# Nanobody substitutions against a Mesotoga DUF503 protein

The target is a DUF503 domain-containing protein from Mesotoga, and the sequence shown may be one domain of it.

Target sequence: MHVGYVTYLLRLYGISSLKEKRSIIRPILSDLRRNFNASVVETGKHDSKLEAEITVSMVACKRSELDSLFQSVWQRMIWNGVEVYGEEGEIW

Starting nanobody (VHH) sequence: EVQLVESGGGLVQPGGSLRLSCAASGFTRGPFMMSWVRQAPGKGLEWIGRIFGGADTDYNPSLKSLVTISRDNSKNTLYLQMNSLRAEDTATYYCATGSSITGGEIGFAYWGQGTTVTVSS

The target site combines a helical surface, including Asp67, Phe70, Gln71 and Trp74, with strand residues, including Val6, Glu53 and the stretch from Glu83 to Ile91. Numbering is sequential along each chain and follows no antibody scheme.

All structures and binding effects here are computed predictions, not measurements. Each design makes one substitution in the current lead, initially the starting nanobody, and only favored substitutions are carried forward.

## 1. Serine 99 to valine

In the nanobody's CDR3, Ser99 lightly touches target Val84, Tyr85, Gly86 and Glu87. How does a branched, nonpolar side chain fare here?

Result: Valine is expected to reduce affinity. No reliable pose emerges, so crowding or loss of the hydroxyl are only possible explanations.

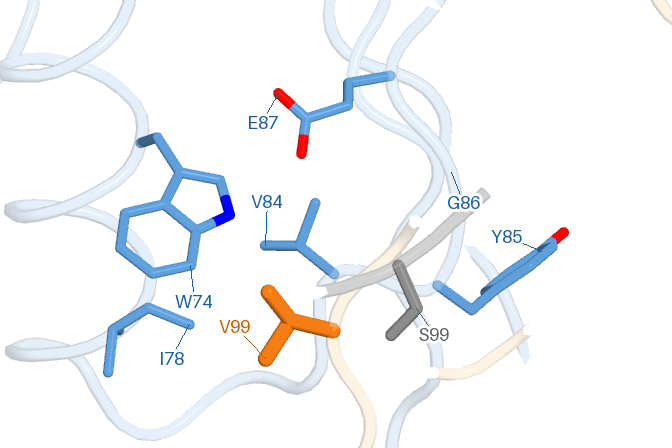
Serine 99 (gray) to valine (orange), with target Trp74, Ile78 and Val84 to Glu87 in blue. Throughout, dashed lines are the polar contacts of just the one model drawn; the discussion ignores those that don't recur across predictions.

## 2. Serine 99 to proline

Does rigid proline suit the spot where Ser99 brushes the target strand?

Result: The calculation disfavors it and cannot place the nanobody with confidence. Proline removes a backbone NH and restricts the loop, either of which could disturb the fit.

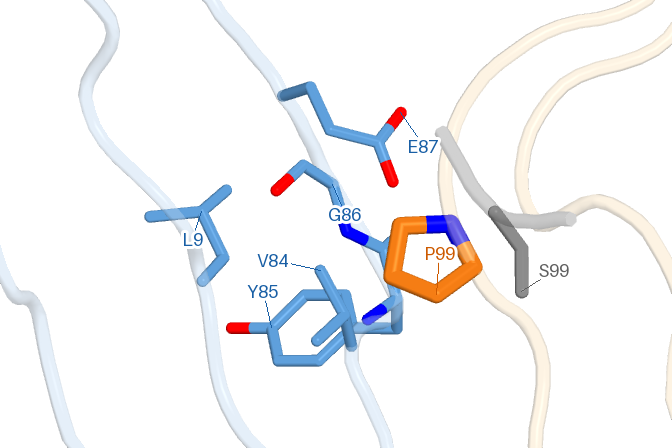
Serine 99 to proline, overlaid on the earlier pose, with target Leu9 and Val84 to Glu87.

## 3. Serine 99 to tryptophan

What happens when a large aromatic ring replaces Ser99 beside the same target strand?

Result: Predicted affinity falls, and the pose is uncertain. All three replacements are bulkier than serine and lack its hydroxyl, suggesting that a small polar residue fits best.

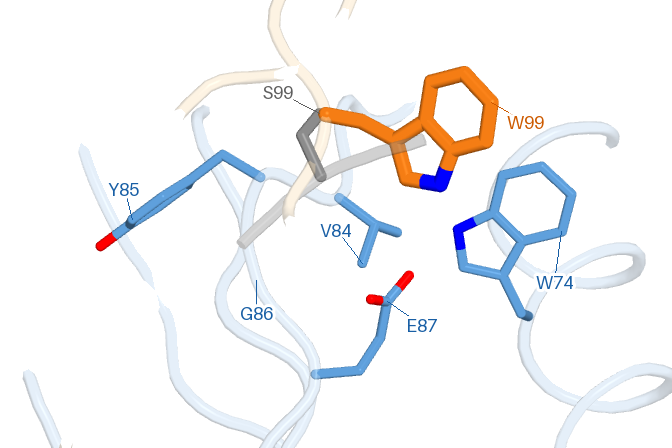
Serine 99 to tryptophan, with target Trp74 and Val84 to Glu87.

## 4. Phenylalanine 32 to lysine

Phe32 in CDR1 rests against target Val6, Phe70, Glu87, Glu88 and Ile91, and shares a backbone hydrogen bond with Glu87. How does a positive charge fare among these neighbors?

Result: Lysine is strongly disfavored by the calculation. No dependable pose is available, but the nearby glutamates probably cannot compensate for removing a ring from hydrophobic surroundings.

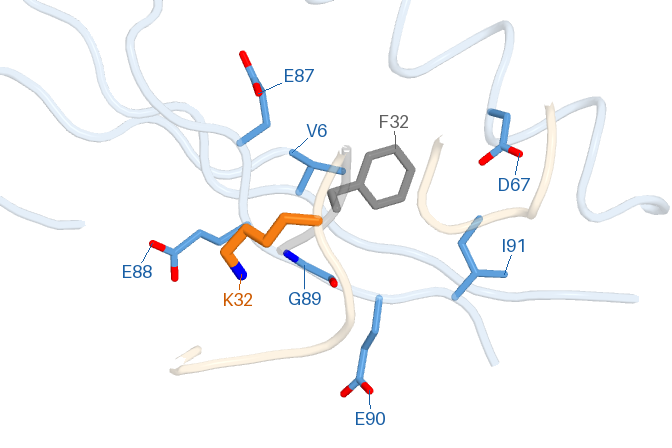
Phenylalanine 32 to lysine, overlaid on the earlier pose, with target Val6, Asp67 and Glu87 to Ile91.

## 5. Phenylalanine 32 to tyrosine

Tyrosine keeps the ring that meets target Val6, Phe70 and Ile91. What does its added hydroxyl do?

Result: It is expected to reduce affinity, though less than lysine does. The pose is unresolved; the hydroxyl may lack room or a hydrogen-bond partner.

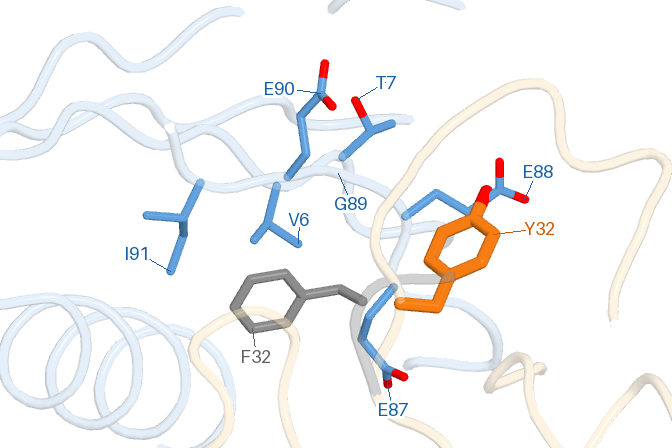
Phenylalanine 32 to tyrosine, overlaid on the earlier pose, with target Val6, Thr7 and Glu87 to Ile91.

## 6. Glycine 30 to arginine

Gly30 in CDR1 makes a backbone-to-backbone hydrogen bond with target Gly89. What follows from adding a long, positive side chain?

Result: Arginine is expected to enhance affinity greatly, and this design becomes the current lead. Arg30 keeps the backbone bond, lies against target Glu90 and forms a salt bridge with it. Nanobody Arg29 also gains salt bridges to target Glu53 and Glu88, plus a backbone hydrogen bond to Glu88. Charge pairing across this acidic surface probably explains the gain.

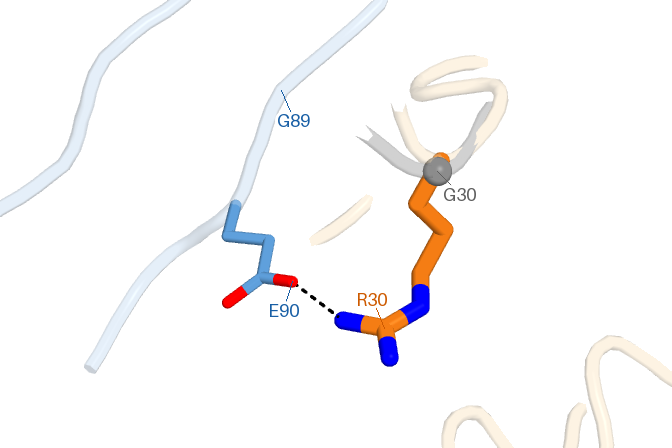
Glycine 30 to arginine, with target Gly89 and Glu90.

## 7. Serine 100 to threonine

Ser100 in CDR3 grazes target Glu83 and Val84. Does an extra methyl group matter?

Result: Threonine is favored by the calculation and joins Arg30 in the current lead. It hydrogen-bonds to the backbone of target Val84. Elsewhere, nanobody Phe27 meets target Glu88, nanobody Met33 meets target Glu87, and nanobody Ser99 gains a backbone hydrogen bond to target Trp74. Branching may hold the hydroxyl in a useful orientation.

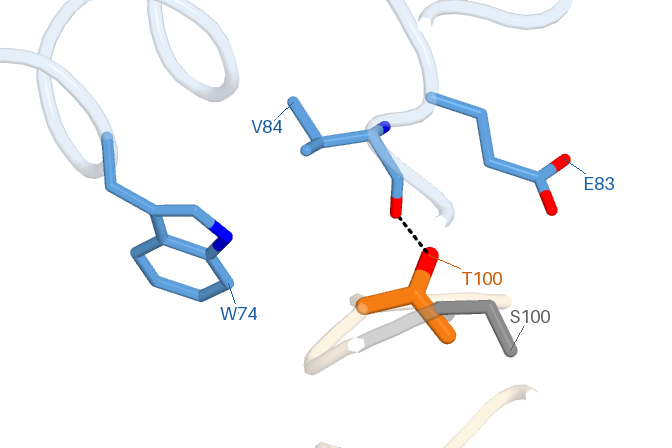
Serine 100 to threonine, with target Trp74, Glu83 and Val84.

## 8. Arginine 30 to threonine

Nanobody Arg30 pairs with target Glu90 and bonds to the backbone of target Gly89. How does a short, neutral residue compare?

Result: Lower affinity is predicted. The backbone bond survives, but the Glu90 contacts vanish, which is the likely cause. Nanobody Phe27 also leaves target Glu88, while nanobody Met33 gains contact with target Trp74.

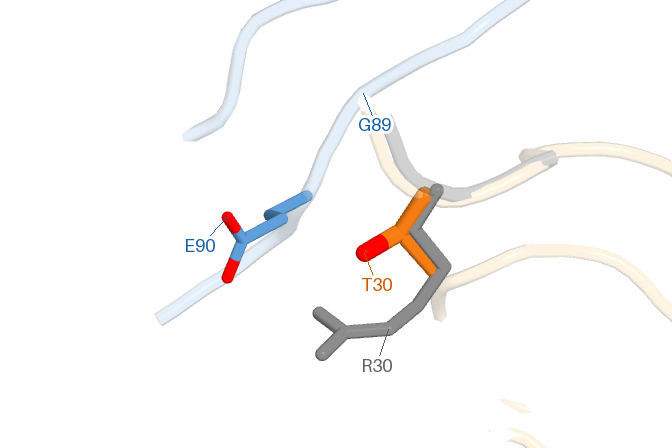
Arginine 30 to threonine, with target Gly89 and Glu90.

## 9. Arginine 50 to alanine

Arg50 in CDR2 makes only glancing contact with target Gln71. What is the effect of trimming it?

Result: The calculation strongly disfavors alanine, which makes no consistent target contact. The contacts do not explain so large a loss; arginine may support the nanobody's own loops.

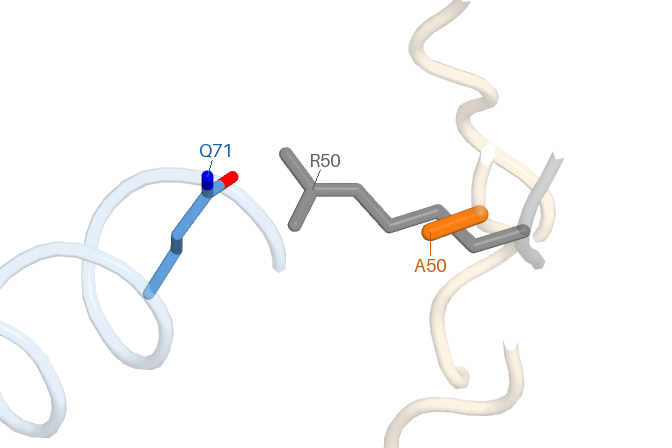
Arginine 50 to alanine, with target Gln71.

## 10. Arginine 29 to histidine

Arg29 in CDR1 lies against target Thr7 and Glu88, forms salt bridges with Glu53 and Glu88, and makes a backbone hydrogen bond to Glu88. How does histidine compare?

Result: It is expected to reduce affinity sharply, and no trustworthy pose emerges. Shorter and mostly neutral, histidine probably cannot pair with both glutamates.

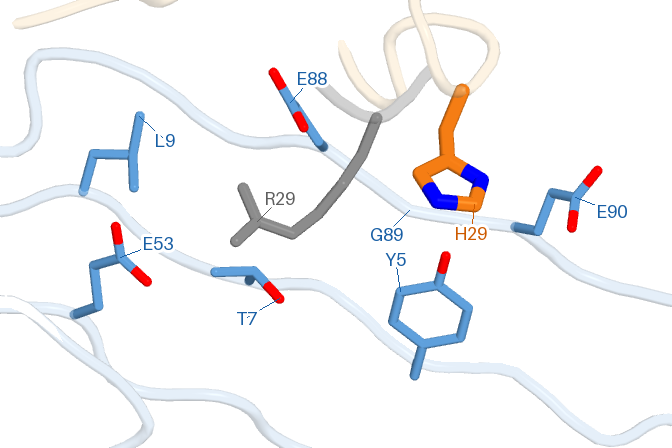
Arginine 29 to histidine, with target residues including Thr7, Glu53 and Glu88.

## 11. Glycine 98 to lysine

Gly98 in CDR3 skims target Tyr85, Gly86 and Glu87. What does a positive side chain do near this glutamate?

Result: A large drop in affinity is predicted. The binding geometry is uncertain, but the position may lack room for lysine or need glycine's backbone flexibility.

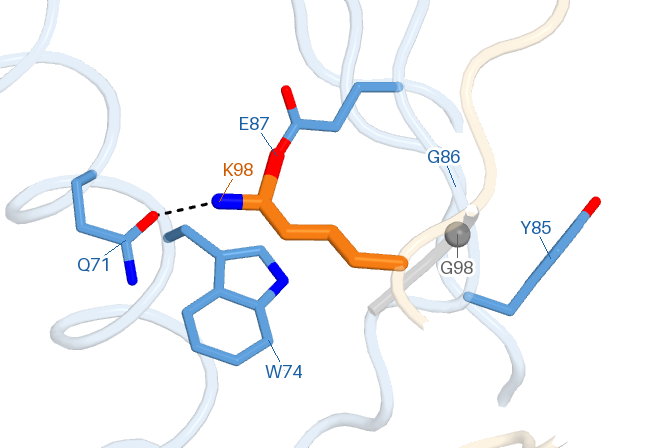
Glycine 98 to lysine, with target Gln71, Trp74 and Tyr85 to Glu87.

## 12. Arginine 30 to asparagine

Nanobody Arg30 engages target Gly89 through its backbone and Glu90 through its side chain. Does a polar amide suit this position?

Result: Asparagine is disfavored by the calculation. Like glycine and threonine, it makes only the backbone bond, supporting the inference that arginine's reach and charge both help.

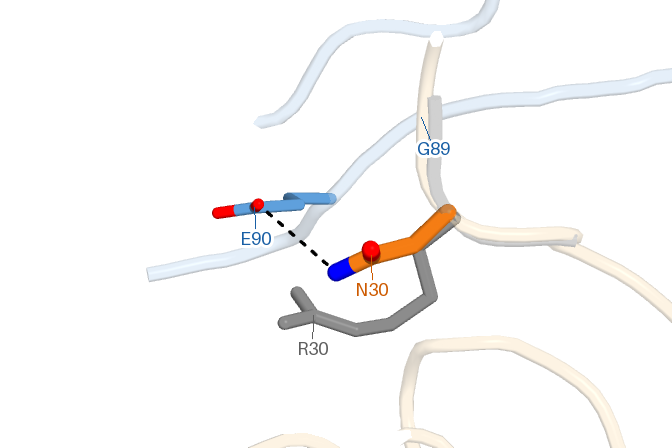
Arginine 30 to asparagine, with target Gly89 and Glu90.

## 13. Arginine 29 to alanine

Nanobody Arg29 spans target Glu53 and Glu88. What happens when its side chain shrinks to a methyl group?

Result: Modelled affinity falls steeply. Alanine still touches Glu88 and keeps the backbone hydrogen bond, but both salt bridges disappear, probably the main cost. Nanobody Ser99 also loses its bond to target Trp74, while nanobody Thr100 gains contact with target Glu83.

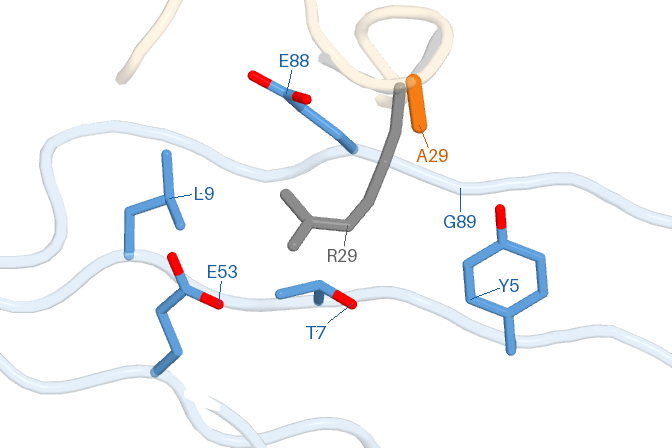
Arginine 29 to alanine, with target residues including Thr7, Glu53 and Glu88.

## 14. Phenylalanine 32 to methionine

In the current lead, Phe32 nestles among target Val6, Phe70, Glu87, Glu88, Gly89 and Ile91. How does a flexible hydrophobic chain fare?

Result: Methionine is expected to reduce affinity greatly, with no reliable placement of the nanobody. Taken with lysine and tyrosine, this suggests a need for both a flat ring and nonpolar character.

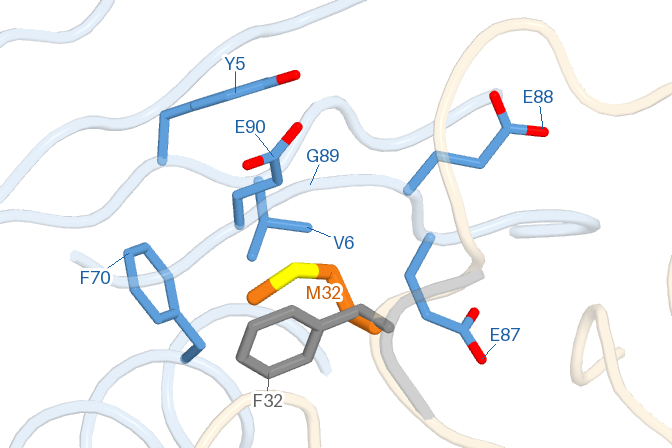
Phenylalanine 32 to methionine, overlaid on the earlier pose, with target Tyr5, Val6, Phe70 and Glu87 to Glu90.

## 15. Isoleucine 101 to glycine

Ile101 in CDR3 leans on Trp74 and Ile78 of the target's helical surface. What does removing its side chain do?

Result: Glycine is expected to enhance affinity and is carried into the current lead. It only brushes those two residues, so the contacts do not explain the gain. The loop may settle with less strain.

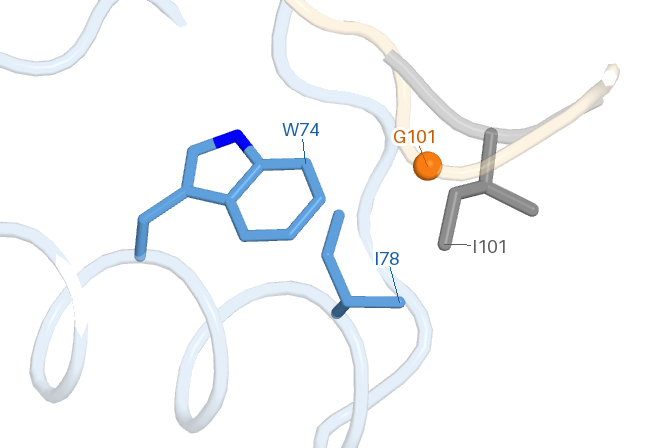
Isoleucine 101 to glycine, with target Trp74 and Ile78.

## 16. Arginine 29 to glycine

Nanobody Arg29 still touches target Thr7 and pairs with Glu53 and Glu88. How does glycine fare in this loop?

Result: The calculation strongly disfavors it and leaves the pose uncertain. As with histidine and alanine, losing the long, charged side chain is the likely reason.

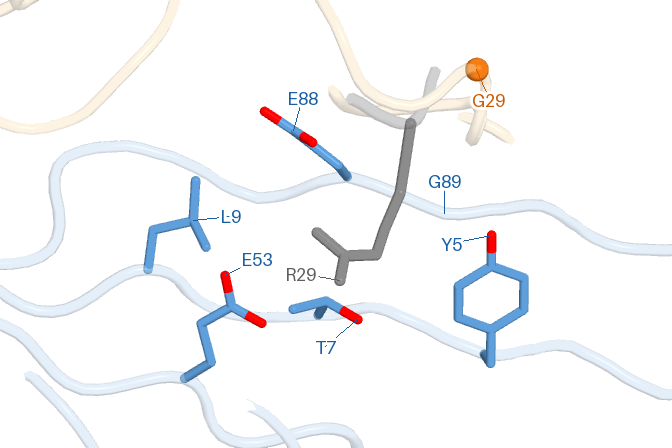
Arginine 29 to glycine, overlaid on the earlier pose, with target residues including Thr7, Glu53 and Glu88.

## The best design

The best design combines glycine 30 to arginine, serine 100 to threonine and isoleucine 101 to glycine. The calculation strongly favors it over the start and models its interface with confidence.

Final sequence: EVQLVESGGGLVQPGGSLRLSCAASGFTRRPFMMSWVRQAPGKGLEWIGRIFGGADTDYNPSLKSLVTISRDNSKNTLYLQMNSLRAEDTATYYCATGSTGTGGEIGFAYWGQGTTVTVSS

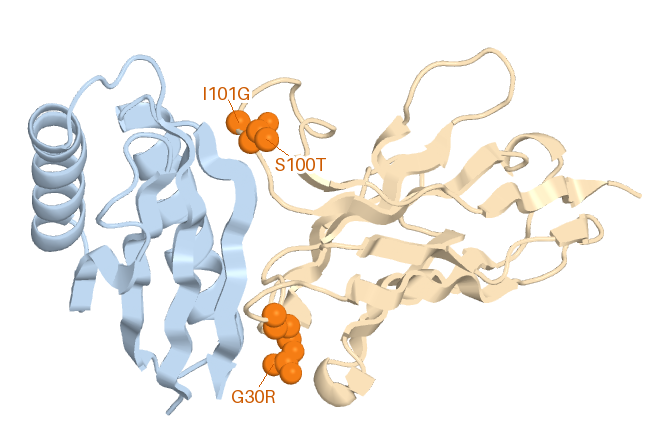
The final complex, with the target pale blue, the nanobody pale orange and side chains that differ from the start as orange spheres.

## What this target wants from a binder

The predictions favor a CDR1 that hydrogen-bonds to the target's strand backbone and complements its acidic side chains. Nanobody Arg29 pairs with target Glu53 and Glu88, and nanobody Arg30 with target Glu90. At position 32, they favor phenylalanine's nonpolar ring against target Val6, Phe70 and Ile91.

In CDR3, they favor small residues: Gly98, Ser99, Gly101 and a Thr100 that bonds to the backbone of target Val84. In CDR2, they favor keeping Arg50 despite its sparse contact. Nanobody Phe52 and Gly54 to Asp56 engage target Asp67, but their preferences are untested.

The calculations argue against shortening any of the three arginines, replacing Phe32 even with tyrosine or methionine, and adding bulk at nanobody positions 98 and 99. A nearby target glutamate is not enough to justify a positive charge, since lysine is strongly disfavored at both 32 and 98.